Reshaping a nanobody's interface with Streptomyces SsgA

The target is the sporulation and cell division protein SsgA: MPQHPVAPLPAPRVLTRPMAMELLTPDVAVRIDTTVGYDSRDPHALSIAFHLLGEDTVVWRVDREMILTGSLQPAGDGEVRLRPAPDGGLLLRLGRAGQRAVVRCEQEALGRFVRDTFVLVPQGTEERHIDWGPLLASLRR

The starting binder is a nanobody, numbered sequentially rather than by an antibody scheme: QVQLVESGGALVQPGGSLRLSCAASGFTLSNYNMRWYRQAPGKEREWVAGMAPGGFFTSYEDSVKGRFTISRDDARNTVYLQMNSLKPEDTAVYYCNVNIRKEYWGQGTQVTVSS

In silico complex, binder last:
Amino acid sequence: MPQHPVAPLPAPRVLTRPMAMELLTPDVAVRIDTTVGYDSRDPHALSIAFHLLGEDTVVWRVDREMILTGSLQPAGDGEVRLRPAPDGGLLLRLGRAGQRAVVRCEQEALGRFVRDTFVLVPQGTEERHIDWGPLLASLRR
Amino acid sequence: QVQLVESGGALVQPGGSLRLSCAASGFTLSNYNMRWYRQAPGKEREWVAGMAPGGFFTSYEDSVKGRFTISRDDARNTVYLQMNSLKPEDTAVYYCNVNIRKEYWGQGTQVTVSS
């Protein structure tokens, strides 16, 4: 059975953007600086790097479509859940019971970033950007 | 003044189709998340479909996926809900929604699916 030719992987594309968010505690909302990132080699996900004053940076990987779905109605399960805020923002609940954080961001800012990732890697074309070679090589060991 | 006015609700037979309209005024529709909700008798209002700003992304409640389509006409500042293969359980008042620092709702339009 003849194989179809394998198309070359597209050149990697990377986007990053600083973004302020708010960590919500029972008493106060605390401003937190983040860097939101996207790498076309991991085409389904954004990285959100939380720059905590006096602490190591914490990075969360979040599905880019879940961000859009979560802007429209509650989405996600497990350690990452998103929902619209009553004031028009977006709420991110990260972690498990007992070690959970709730973060608020502006839907417009994060939504624009996600939109930009779909310009780079359109919906339904993600497979064209994934190099399965390393995984396949590791399975032969 | 932000206003949403739904129309197009009707009595239809199972398997039929309807298109609902939500005419928006007081804001530019394409700049905001637009949502459709519905409320059946004796039930809580539930989300049905939504569209992100610019229309590049849409999402649907599982029971309507493949049957309902949200769309918009920027020139008319109107969002639509095309409903195909209607079932009796789709019977409800359908509402359009936007959040611009607070929630805004239309008055609703009644859809009844019955033999």

The site combines helical and loop surfaces of SsgA. From the binder's CDR2, F56 and F57 cover the target's helical L68 and reach R115 and L72, respectively. In CDR1, N33 and R35 lie against target L72 and hydrogen bond to the nearby backbone, while framework W47 rests on target Q73 and N99 of CDR3 bonds to the backbone of target P86.

All structures and outcomes here are a model's predictions, not laboratory measurements. Each candidate is compared with the working design, the best so far, and substitutions always refer to the binder.

The first candidate is P53I/S59F, in CDR2, where P53 grazes target R115 and S59 grazes T69 and L72. Predicted binding is sharply reduced, and no reliable pose emerges. Larger side chains may crowd the interface or distort the loop, but either substitution could be responsible.

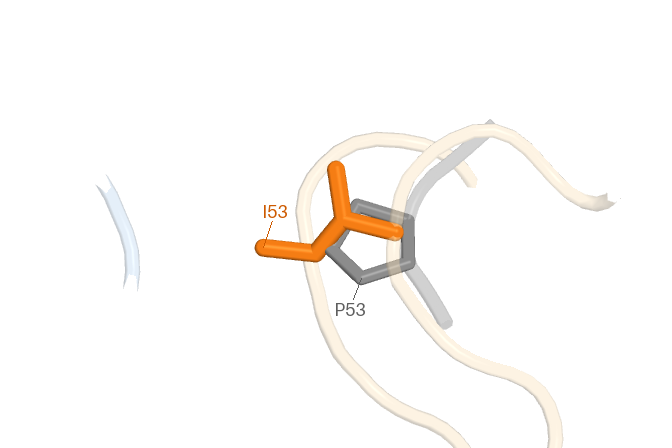
P53I overlaid on the earlier pose, with no target residue near enough to draw; close-ups show old side chains in gray, new ones in orange and target residues in blue. Each close-up shows one of several predicted models, with close polar atoms joined by dashes; the text goes by what most predictions agree on, which may be fewer bonds.

G54D/K102G changes a CDR2 glycine just touching target R115 and a CDR3 lysine brushing P86. The pair underperforms in silico. D54 forms a salt bridge with R115, and G102 only skims P86 and D87. These contacts do not explain the loss, which shows that a new salt bridge need not make a better candidate.

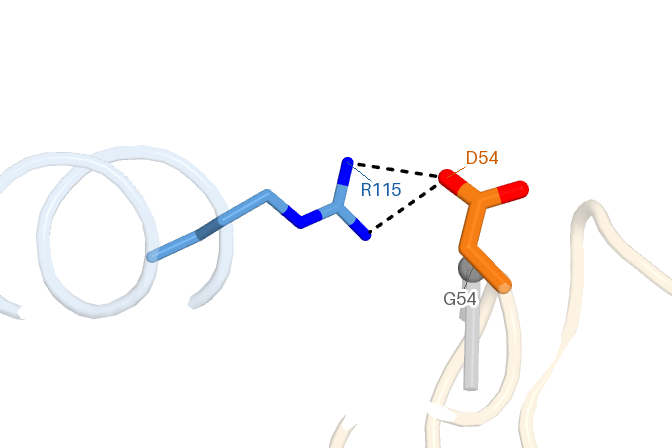
G54D beside target R115.

In M51P/F56M, the original M51 has only slight contact with target L72, whereas F56 lies against L68 and R115. The combination is predicted to be severely damaging, leaving the pose uncertain. Proline removes a backbone hydrogen bond donor and methionine gives up a flat ring, and either might unsettle CDR2.

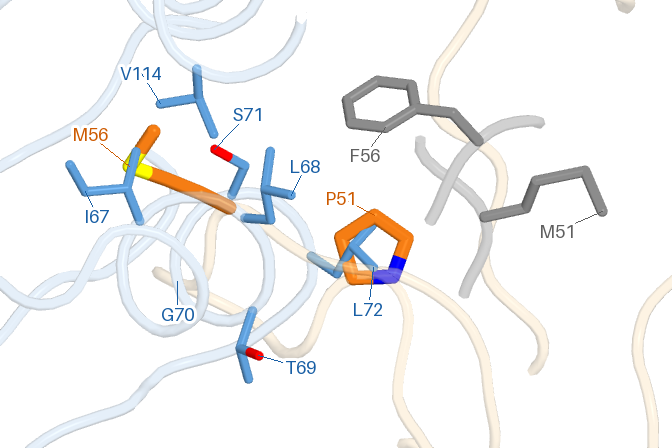
M51P/F56M overlaid on the earlier pose, near target L68, L72 and V114.

A52L/F57W enlarges two CDR2 residues: A52, which hardly reaches target L72, and F57, which covers L68 and L72. Predicted binding is improved, and this becomes the working design. L52 now sits against both leucines, while W57 keeps L68 and extends to E65 and Q123. Together they probably bury more of the helix's nonpolar face.

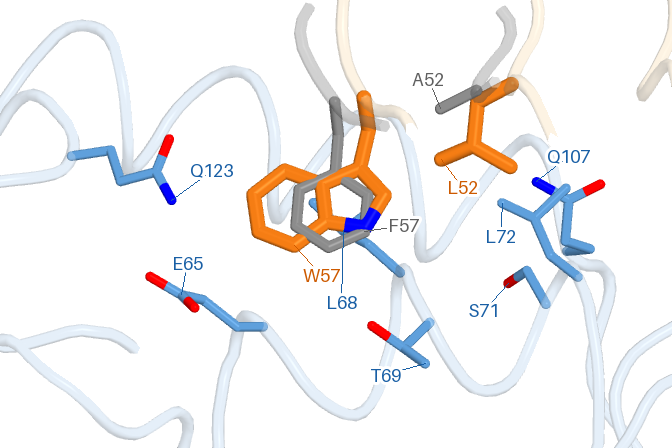
A52L/F57W among target E65, L68, L72 and Q123.

Next comes G54E/F56W. G54 now has no stable contact, and F56 still leans on target L68 and R115. This candidate outperforms the working design in silico, so both substitutions are carried forward. E54 makes a salt bridge with R115, and the broader ring of W56 adds F118. Glutamate's extra reach may suit the site better than aspartate's, though the two acids are tested with different partners and neither alone.

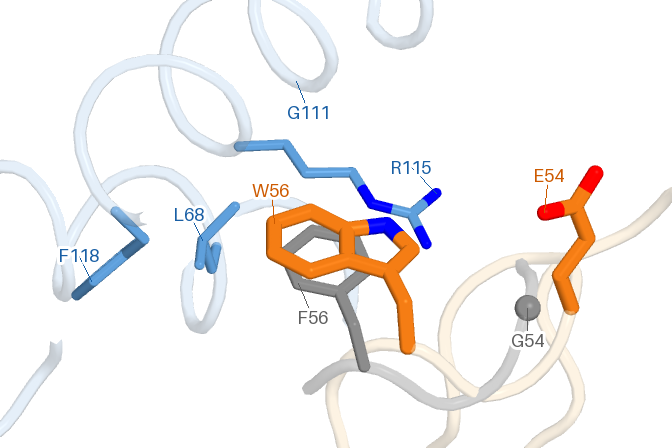
G54E/F56W with target L68, G111, R115 and F118.

N33Y/G50D/L52R alters the center of the interface. N33 hydrogen bonds to target Q107 and the S71 backbone while touching L72, G50 lies just within reach of L72, and L52 covers L68 and L72. Predicted binding is greatly reduced, with no dependable pose. Crowding a bulky ring and two charges around the target's leucines is a plausible cause.

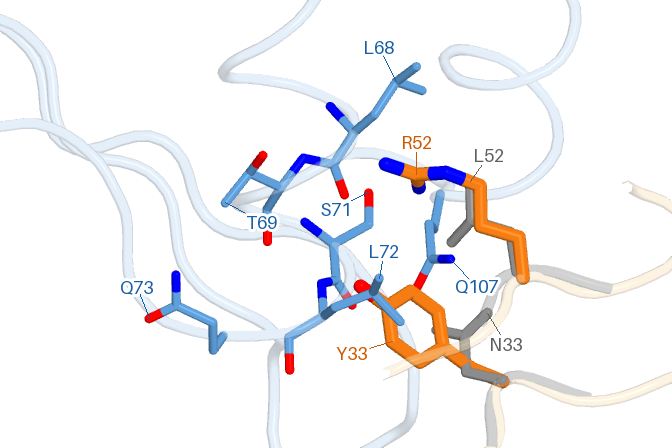
N33Y and L52R overlaid on the earlier pose, near target L68, S71, L72 and Q107.

N31S/R101K involves a CDR1 asparagine with no lasting contact and a CDR3 arginine that skims target P86 and D87. Predicted binding is essentially unchanged, and the working design stays. S31 and K101 behave like the residues they replace, as might be expected of conservative changes at the rim.

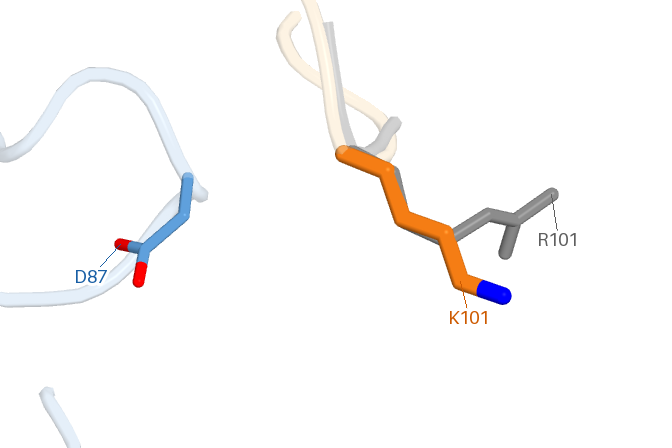
R101K beside target D87.

In R35W/S59E, the outgoing R35 lies on target L72 and bonds to the backbone of S71 and L72, while S59 brushes T69 and L72. The pair is predicted to be tolerated but is not adopted. W35 keeps the L72 interactions and loses the S71 bond. E59 bonds to T69 and rests against T69 and L72, so gains and losses may cancel.

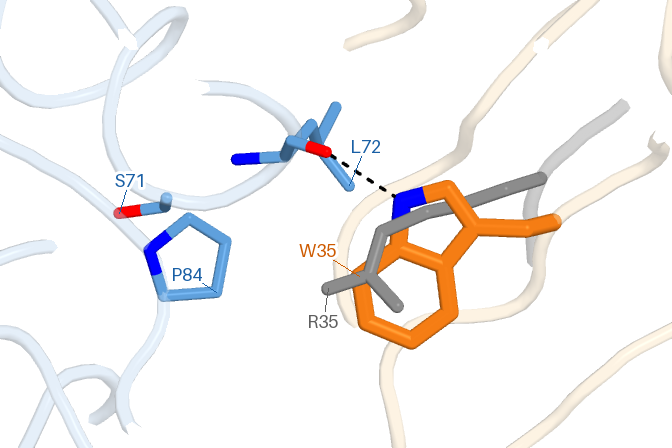
R35W with target S71, L72 and P84.

N33D/G50S/W57H changes the asparagine bonded to target S71 and Q107, the glycine beside L72, and the tryptophan that now spans E65, L68, F118 and Q123. It underperforms badly in silico and yields no trustworthy pose. A new charge at 33, added bulk at 50 and a smaller, more polar ring at 57 could each contribute.

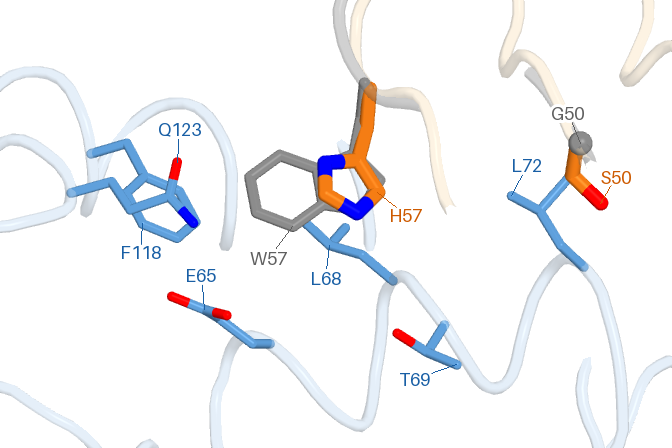
G50S and W57H overlaid on the earlier pose, near target E65, L68, L72 and F118.

W57Y/N99D replaces the same tryptophan, along with the asparagine bonded to the backbone of target P86. Predicted binding is reduced. Y57 hydrogen bonds to E65 and touches L68 and T69, but no longer reaches F118 or Q123. D99 loses the backbone bond and places a negative charge near the target's acidic D87. Both changes could carry a cost.

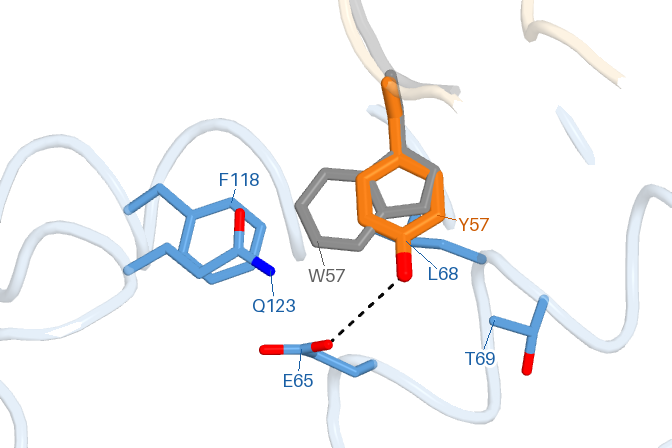
W57Y with target E65, L68, T69, F118 and Q123.

N31S/W56F/W57F pairs a change at the noncontacting N31 with reversal of both tryptophans, which together cover target E65, L68, R115, F118 and Q123. The set is predicted to be damaging. F56 keeps the same partners, but F57 retreats to L68, T69 and L72, and new contacts between N99 and target G88 do not make up the difference. Since N31S appeared harmless earlier, the smaller rings are the likely cause.

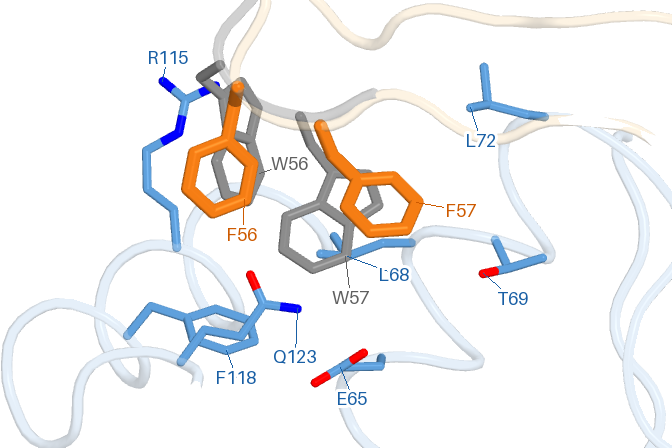
W56F/W57F among target L68, L72, R115, F118 and Q123.

R35S/S59I revisits the arginine bonded to the target's S71 and L72 backbone and the serine grazing T69 and L72. In silico it performs about as well as the working design, which is retained. S35 loses the hydrogen bonds and nearly all contact, while I59 settles against L68, T69 and L72. Either the new packing compensates or R35 matters less than its bonds suggest.

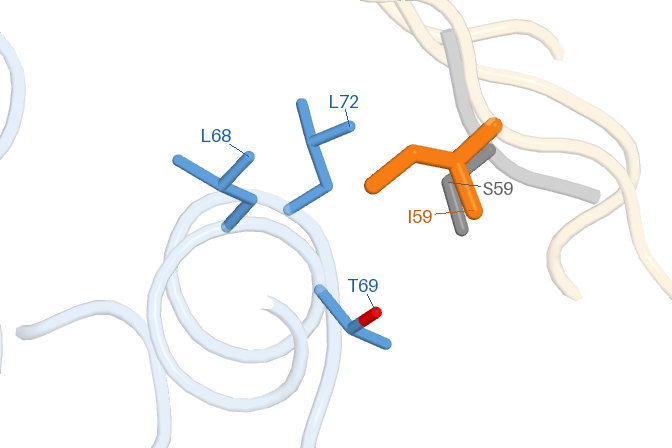
S59I against target L68, T69 and L72.

N33F/W56F/W57F again removes the tryptophans from the patch around target L68 and F118, this time also replacing the asparagine bonded to S71 and Q107. Predicted binding is drastically reduced, and the model finds no convincing pose. The same phenylalanines with N31S cost less, which points to N33F. Its ring cannot hydrogen bond to Q107 and may not fit beside L72.

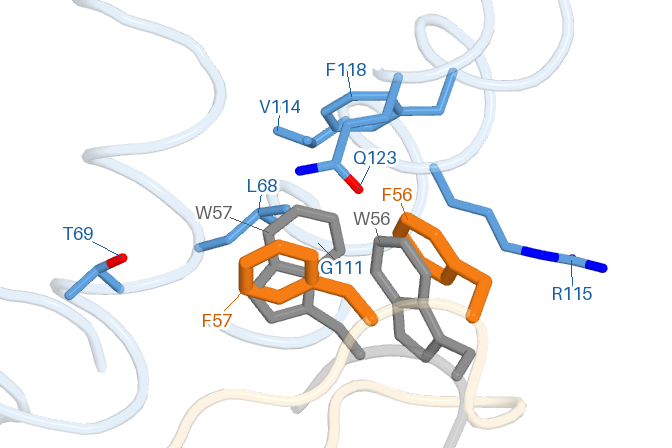
W56F/W57F overlaid on the earlier pose, near target L68, R115, F118 and Q123.

N33D/S59N makes small polar changes to that asparagine and to the serine near target T69 and L72. The candidate underperforms in silico. D33 keeps L72 and the Q107 bond but loses the S71 backbone bond, plausibly because aspartate lacks the amide donor. N59 bonds to T69 and N99 to the G88 backbone, while W57 slips off F118. Charge at 33 may be unwelcome, although it is not tested alone.

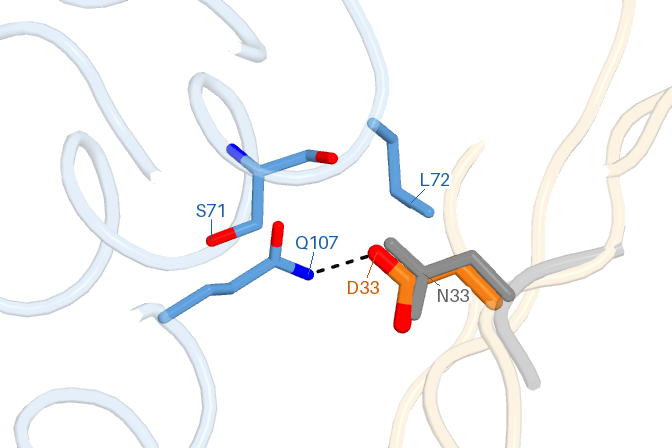
N33D with target S71, L72 and Q107.

P53A/N99I/R101K changes P53, now without steady contact, N99, bonded to the backbone of target P86, and R101, which skims P86 and D87. The combination is predicted to be advantageous and becomes the working design. I99 trades the hydrogen bond for packing against D87 and G88, while A53 remains out of contact and K101 peripheral. N33 loses its S71 bond, so that bond is evidently dispensable. The new packing may explain the gain, though A53 could also relax CDR2.

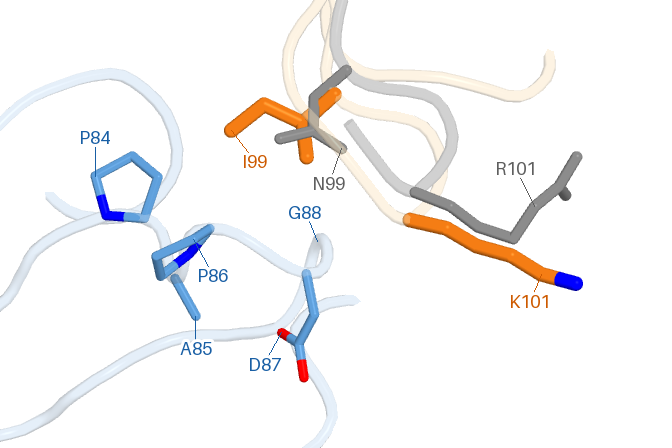
N99I and R101K beside the target's P84 to G88 segment.

The best design overall carries A52L/P53A/G54E/F56W/F57W/N99I/R101K. It far outperforms the start in silico, and its interface is predicted with confidence.

Its sequence is: QVQLVESGGALVQPGGSLRLSCAASGFTLSNYNMRWYRQAPGKEREWVAGMLAEGWWTSYEDSVKGRFTISRDDARNTVYLQMNSLKPEDTAVYYCNVIIKKEYWGQGTQVTVSS

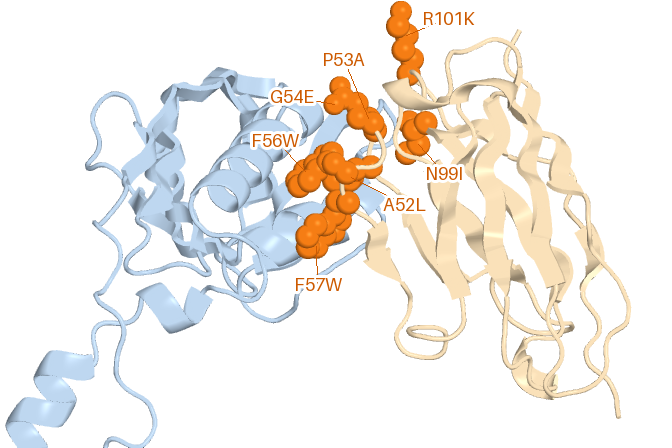
The final complex, with the target pale blue, the binder pale orange and side chains that differ from the start as orange spheres.

The predictions favor broad nonpolar coverage of the target's L68, L72 and F118, supplied by leucine at binder position 52 and tryptophans at 56 and 57. Around this core they favor glutamate at 54 facing target R115, a small neutral amide at 33 bonding to Q107, and isoleucine at 99 against D87 and G88. R35 and W47 complete the contact at target L72 and Q73, with some room for variation at 35, 59 and the outlying 31 and 101.

The predictions argue against rings or a negative charge at 33, shrinking the tryptophans, and putting charges at 50 and 52 beside the target's leucines. Proline at 51 and aspartate at 99 also merit caution. Because the substitutions are tested in groups, these preferences are firmer for the combinations than for any single residue.